Designing a minibinder against FliH

The starting design is an 80-residue minibinder with two helices, a loop and a short final strand. Its target is the flagellar assembly protein FliH from Novosphingobium.

Target sequence: MSDLGFKIPTQGMSLFEAMAQPQGFRADARFGALPAPEPEPAPPPPSQEPAAPDPVEQAFTQGFTAGYEQALQEAQAQAQAEAAAREGLELSLTRLNAVLEEELRNRLRETVAALCESAIAPLAIDEDALVRRINAAVGMLSRADDERVIKLHPEDVKLVSPRLAAEWQVEEEAGLERGTIRIETASGGVEDGPATWRIAIAEALQQC

Starting design: SSDERHERLMREIKETIAELWETLEEIIKAYKKYEKSGSEEDKKEIKKLKKKLRKLLEKVEKLVKEAIQERPFTMRVWKN

Every structure and binding verdict here comes from computation rather than experiment. In what follows, residues numbered above 80 are the target's and the rest are the binder's.

The binder's helices lie along a largely hydrophobic helical surface that includes Leu93, Leu108, Leu115 and Leu123, with salt bridges to Arg86, Glu101 and Arg105. Its loop rests against Trp197, and its strand pairs with the target's strand at Gly189 and Glu191. Each mutant is made from the running best, initially this design, and its edits are kept only if it does better.

1. Glu25Met/Glu61Asp edits a salt-bridging glutamate on each helix: Glu25 pairs with Arg105, and Glu61 with Arg86, close to the like-charged Glu82. In this mutant, the binder's predicted hold on the target is weaker. No reliable pose emerges, so its contacts are unknown. Methionine has no charge and aspartate has less reach, so both bridges may suffer.

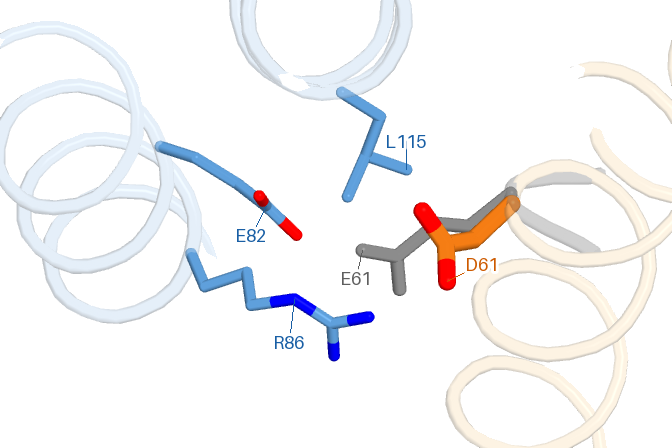
Glu61Asp, laid onto the earlier design's pose near Glu82, Arg86 and Leu115, with the old side chain gray, the new one orange and target residues blue. These views use one predicted model apiece and draw its polar contacts as dashes; the text goes by what most predictions agree on, which may be fewer bonds.

2. Glu61Ile/Phe73Ser/Arg76Leu changes the partner of Arg86, a loop ring lying against Trp197, and a strand arginine that bridges to Glu191. My read on the prediction is a probable loss in affinity. Again the binder cannot be placed with confidence. Giving up two charge pairs and an aromatic contact together is a plausible cause.

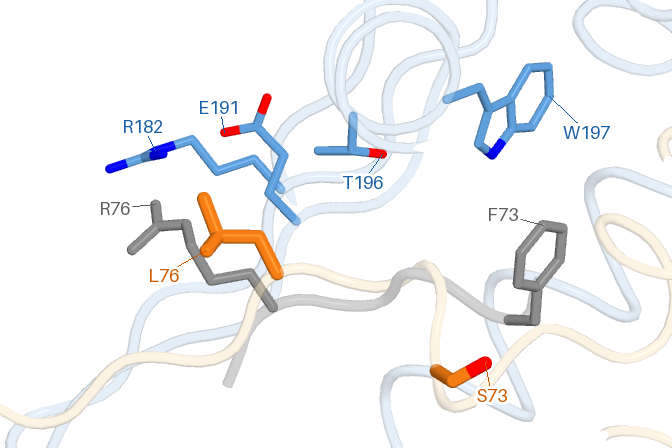
Arg76Leu and Phe73Ser, with the target's Arg182, Glu191, Thr196 and Trp197.

3. Next is Ile17Asn/Gln69Leu. On the first helix, Ile17 touches Ala204 and Leu205; at the end of the second, the backbone of Gln69 hydrogen-bonds to Arg132. The result is predicted to be a far tighter binder and becomes the running best. Asn17 keeps touching Leu205 and hydrogen-bonds to its backbone, Leu69 grazes Leu123, and Ile13 now reaches Ala204 and Leu205. An amide suits exposed backbone at a helix end, which may explain part of the gain.

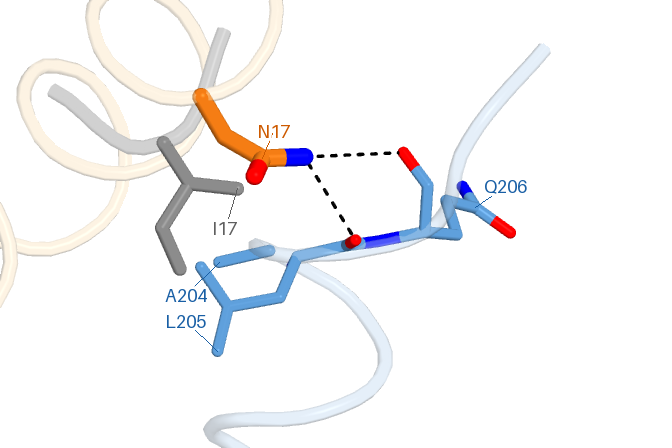
Ile17Asn, with the target's Ala204, Leu205 and Gln206.

4. In Tyr31Trp/Ile68Lys/Lys79Glu, the first-helix tyrosine hydrogen-bonds to the Leu96 backbone, and the strand lysine only skims Ser187 and Gly188. Ile68, on the second helix, nestles among Ala119, Ile120, Leu123, Trp197 and Ile201. This mutant is expected to bind far less tightly than the running best. Trp31 loses the hydrogen bond, and Lys68 keeps only Ala119 and Leu123. A charge probably fits this hydrophobic pocket poorly.

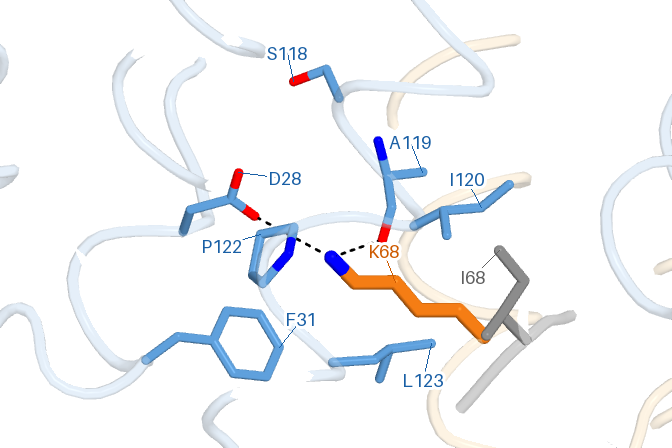
Ile68Lys, with target residues including Ala119, Ile120 and Leu123.

5. Glu25Ile/Val60Leu replaces the partner of Arg105 and enlarges a second-helix valine touching Leu115. The modelled hold on the target is far weaker, and no dependable pose is found. As in the first mutant, position 25 loses its charge, which makes the salt bridge a suspect, though Leu60 may contribute.

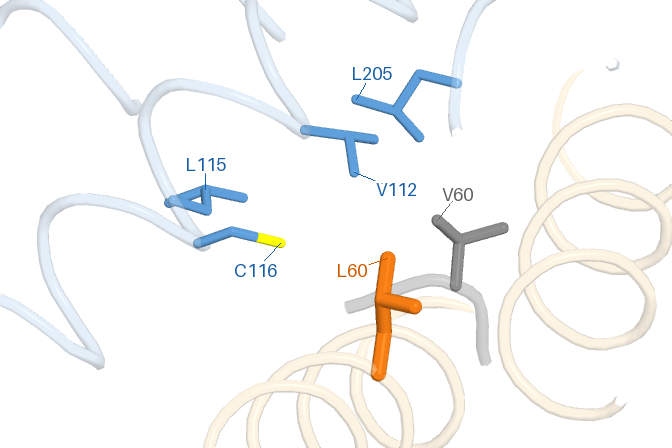
Val60Leu, with the target's Val112, Leu115, Cys116 and Leu205.

6. Glu25Phe/Tyr31Trp/Leu57Ile/Val60Leu revisits the residues facing Arg105, Leu96 and Leu115, and adds second-helix Leu57, which touches Thr111. I read this one as a large predicted loss in affinity. Phe25 finds no lasting partner and Trp31 again lacks the hydrogen bond, while Ile57 reaches Leu115 and Leu60 reaches Leu205. The new hydrophobic contacts apparently cannot make up for the lost polar ones.

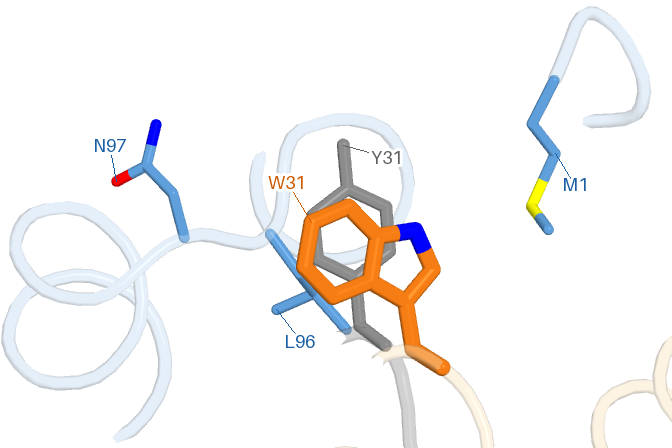
Tyr31Trp, with target residues including Leu96 and Asn97.

7. Now consider Leu24Met/Arg54Tyr/Met75Pro. First-helix Leu24 touches Leu104, Arg105 and Leu108, second-helix Arg54 just brushes Glu90, and loop Met75 meets Ala136, Ala137, Val190 and Asp192. The mutant is computed to be a tighter binder and becomes the running best. Met24 keeps only Leu108, Tyr54 lies against Glu90 and Leu93, and Pro75 meets Met140. The ring may help by covering exposed leucine, and proline may stiffen the loop.

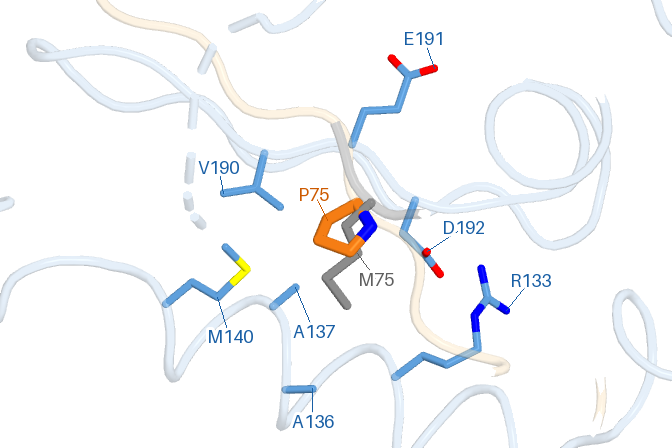
Met75Pro, with target residues including Ala136, Met140, Val190 and Asp192.

8. Trp21Leu/Ile68Trp shrinks a first-helix residue spanning Arg105, Leu108, Arg109 and Gln207, and enlarges the one beside Ile120 and Leu123. The prediction is that it binds less tightly than the running best. Leu21 merely grazes Leu108, and although Trp68 reaches Ala124 and Trp197, the whole binder shifts. Leucine is probably too small for the first site, and tryptophan perhaps too bulky for the second.

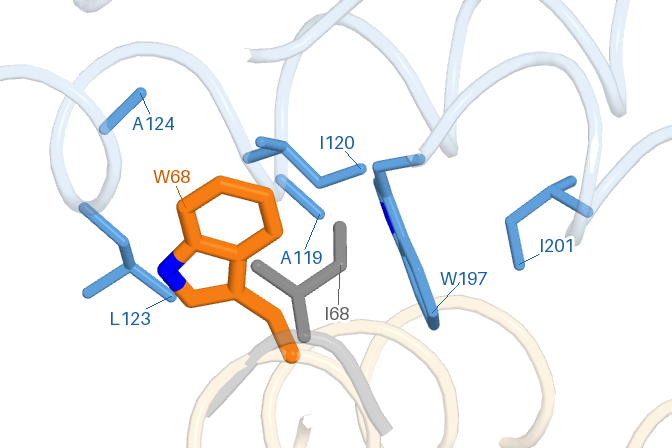
Ile68Trp, with target residues including Ile120, Leu123, Ala124 and Trp197.

9. Tyr34Asn/Leu57Val/Val77Ile edits three hydrophobic contacts: first-helix Tyr34 with Leu96, Leu57 with Thr111 and Leu115, and strand Val77 with Met140. The predicted hold on the target is weaker. Ile77 still meets Met140, but Asn34 has no stable contact and Val57 hardly reaches its neighbors. The two shorter side chains likely leave gaps.

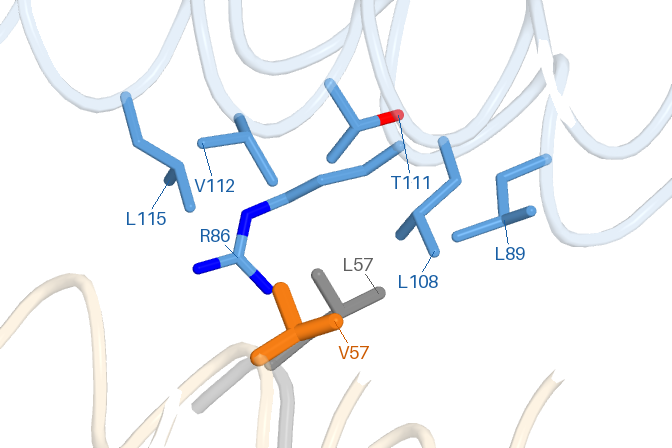
Leu57Val, with target residues including Leu108, Thr111 and Leu115.

10. Trp21Gln/Glu58Trp/Asn80Met alters the ring over Leu108, a second-helix glutamate bridging to Arg86, and the last residue, which hydrogen-bonds to Ala186 and Ser187. My read is a probable loss in computed affinity. Gln21 only brushes Leu108 and Arg109, and neither Trp58 nor Met80 settles against the target. Each edit gives up contacts, so any could be responsible.

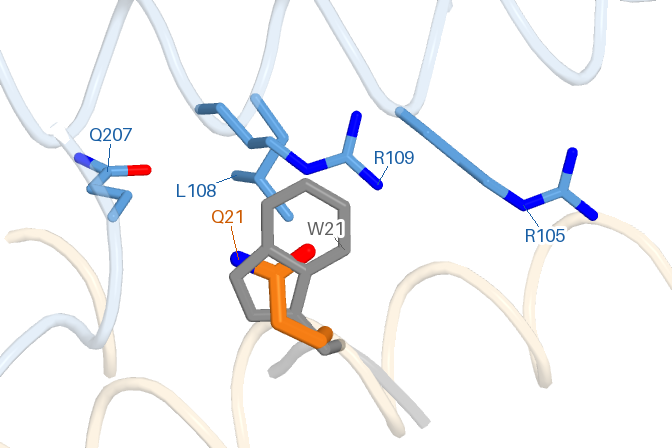
Trp21Gln, with the target's Arg105, Leu108, Arg109 and Gln207.

11. Lys14Trp/Glu35Val/Thr74Tyr/Trp78Phe is evaluated next. On the first helix, Lys14 touches Ala204 and Glu35 skims Ala98. Loop Thr74 hydrogen-bonds to Asp192 and Thr196, and strand Trp78 covers Arg182 and Gly188 through Glu191. The result is a far looser binder in the model. Trp14 adds Cys208, Val35 makes no regular contact, and Tyr74 adds Ala200 but keeps only its backbone hydrogen bonds. Phe78 loses Glu191. These modest changes do not clearly explain so large a drop.

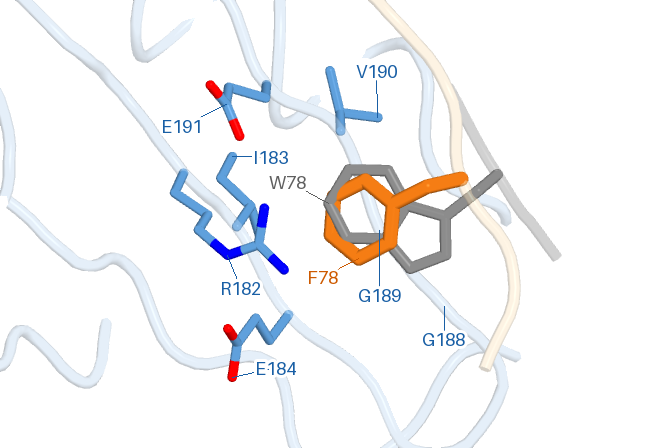
Trp78Phe, with target residues including Arg182, Gly189, Val190 and Glu191.

12. Asn17Ser/Lys32Glu/Leu57Pro/Glu61Phe changes the amide bonded to the Leu205 and Gln206 backbone, the salt-bridge partners of Glu101 and Arg86, and the leucine against Thr111 and Leu115. This mutant is expected to bind far less tightly. Ser17 keeps only Leu205, Glu32 loses Glu101, Pro57 touches Val112, and Phe61 spreads over Leu115, Ser118 and Ala119. Charge reversal and a proline within a helix are both likely costs.

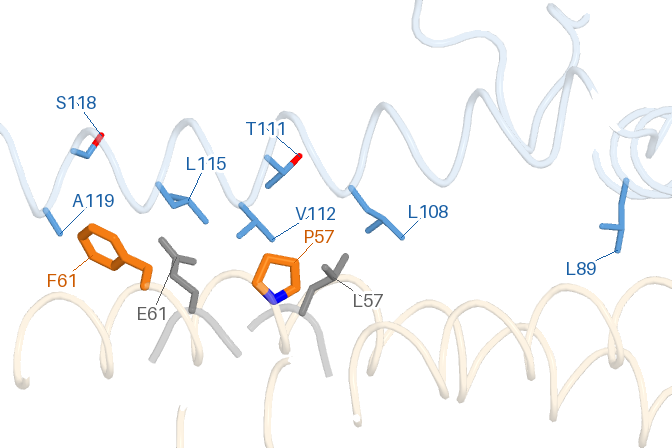
Glu61Phe and Leu57Pro, with target residues including Val112, Leu115 and Ser118.

13. Glu25Gln/Val77Glu neutralizes the partner of Arg105 and charges the valine beside Met140. The modelled hold on the target is weaker. Gln25 still hydrogen-bonds to Arg105, while Glu77 leaves Met140 and just skims Gly189. A neutral hydrogen bond may be an incomplete substitute for a salt bridge, and a carboxylate is a poor match for methionine.

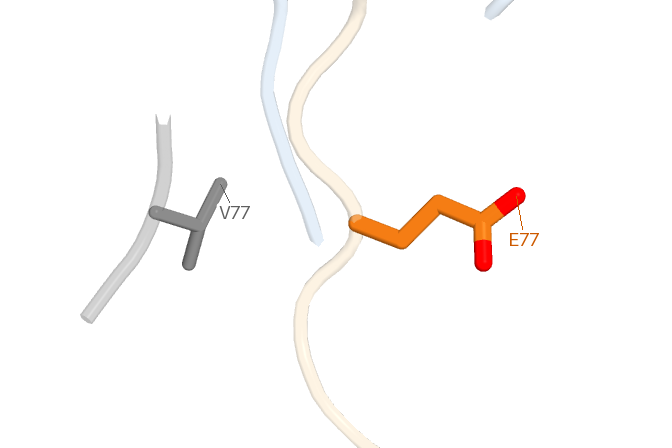
Val77Glu, with the old binder laid onto the new pose and no target residue near enough to draw.

14. In Lys14Ser/Met24Ile/Phe73Asn, the old residues touch Ala204, Leu108 and, for the loop ring, Arg133, Ala136, Ala137, Met140 and Asp192. I read the prediction as a probable loss in affinity. Ser14 hydrogen-bonds to the Ala204 backbone and Ile24 adds Leu104, but Asn73 keeps only Ala136. Losing the ring's broad coverage seems the likeliest cause.

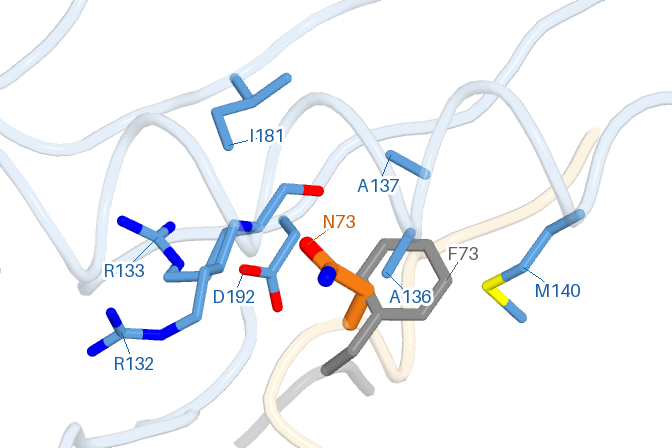
Phe73Asn, with target residues including Arg133, Ala136, Met140 and Asp192.

15. Next comes Tyr54Phe/Val60Phe/Arg71Gly/Pro72Gly. Tyr54 lies against Glu90 and Leu93, and Val60 scarcely reaches Leu205. In the loop, Arg71 has no fixed partner, while Pro72 touches Leu123 and bonds to Trp197 through its backbone. The mutant is predicted to be a tighter binder and becomes the running best. Phe54 adds Leu89, and Phe60 reaches Val112, Cys116 and Leu205. Neither glycine holds a contact, but Phe73 now lies against Trp197 and Ala200. The new rings may fill hydrophobic space while the glycines let the loop resettle. Since both Leu60 mutants lost, albeit with other edits, size alone may not explain Phe60.

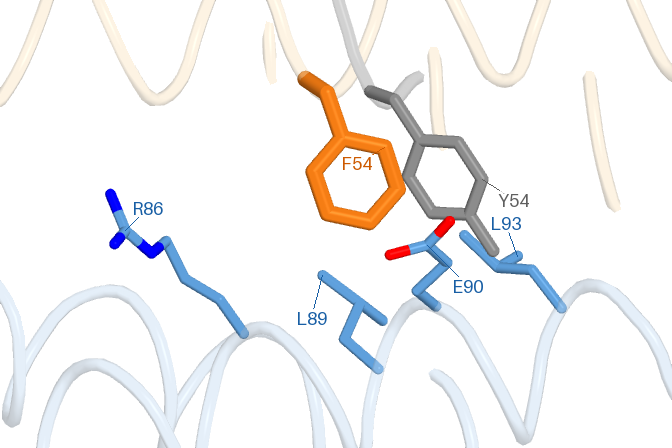
Tyr54Phe, with the target's Arg86, Leu89, Glu90 and Leu93.

16. Phe73Trp/Lys79Glu enlarges the ring against Trp197, Ala200 and Ile201, and reverses a charge that skims Ser187 and Gly188. This mutant is expected to bind less tightly than the running best. Both new residues keep the same partners, so the contacts do not explain the loss.

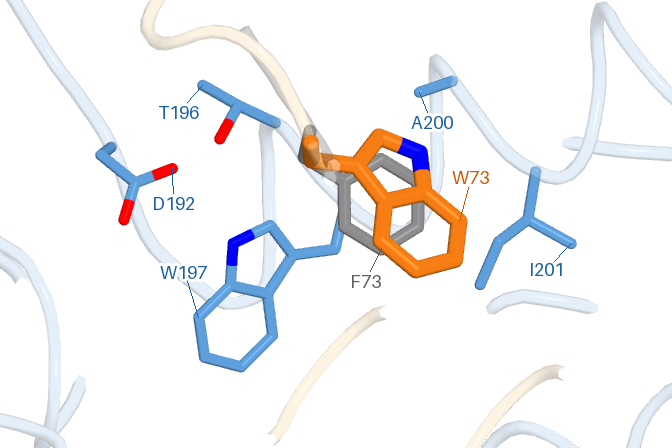
Phe73Trp, with target residues including Trp197, Ala200 and Ile201.

17. Lys14Ile/Trp21Asp/Ile68Glu edits the lysine against Ala204 and Gln207, the ring over Leu108, and the isoleucine among Ala119, Ile120, Leu123 and Trp197. The predicted hold on the target is far weaker. Ile14 loses Gln207 and Asp21 only grazes Leu108, while Glu68 stays in its pocket and hydrogen-bonds to the Ile120 backbone. Burying a charge and removing the ring probably outweigh that bond.

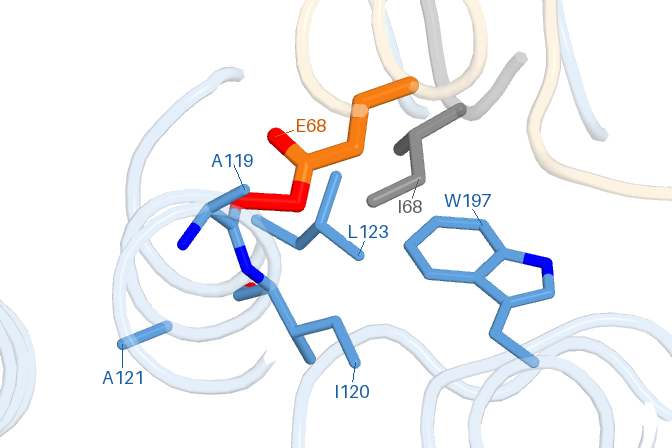
Ile68Glu, with target residues including Ala119, Ile120, Leu123 and Trp197.

18. Met24Ile/Leu69Asp/Pro75Leu changes the residues touching Leu104 and Leu108, Leu123, and Met140 and Asp192, respectively. My read is a large loss in predicted affinity. Ile24 keeps its partners and Leu75 adds Val190, but Asp69 lets go of Leu123, as does Lys65. Uncovering that leucine, or loosening the loop by removing proline, could be responsible.

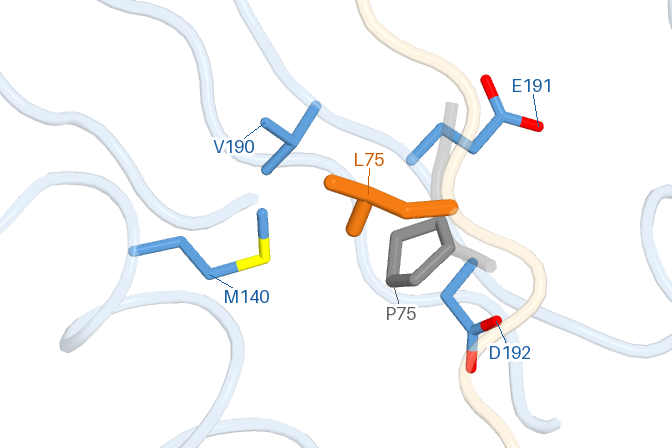
Pro75Leu, with the target's Met140, Val190, Glu191 and Asp192.

The best design overall is mutant 15, which also carries the edits of mutants 3 and 7. Its interface is modelled with confidence, and it is predicted to bind far more tightly than the start.

Final design: SSDERHERLMREIKETNAELWETMEEIIKAYKKYEKSGSEEDKKEIKKLKKKLFKLLEKFEKLVKEAILEGGFTPRVWKN

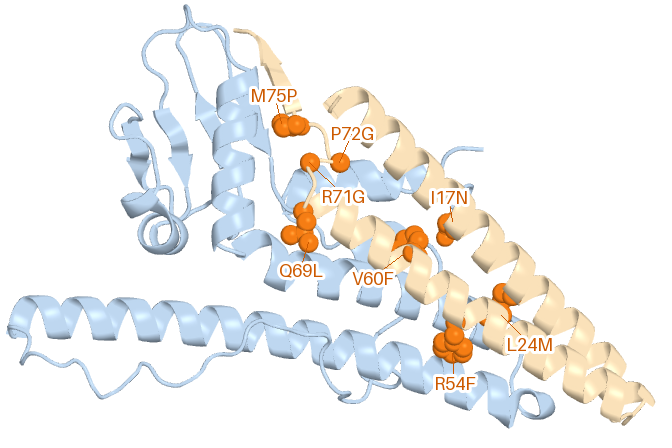
The whole final complex, with the target pale blue, the binder pale orange and side chains that differ from the start as orange spheres.

What does this target want? Edits always came in groups, so each positional preference is an inference. Along the helices, the predictions favor well-fitted hydrophobic side chains: Trp21 over Leu108 and its flanking arginines, Phe54 against Leu89 and Leu93, Leu57 against Leu115, Phe60 between Val112 and Leu205, and Ile68 and Leu69 around Leu123. Beyond the helices, they favor Phe73 against Trp197, Pro75 and Val77 beside Met140, and Trp78 on a strand paired with the target's.

The favored polar residues have specific partners: Glu25 with Arg105, Lys32 with Glu101, Arg76 with Glu191, Tyr31 with nearby target backbone, and Asn17 beside Leu205. The predictions argue against removing those salt bridges, shrinking positions 21, 57 or 73, placing charges at 68, 69 or 77, and putting proline within the second helix. Extra bulk is no sure remedy, since the mutants with tryptophan at 31, 68 or 73 are all predicted to bind more weakly.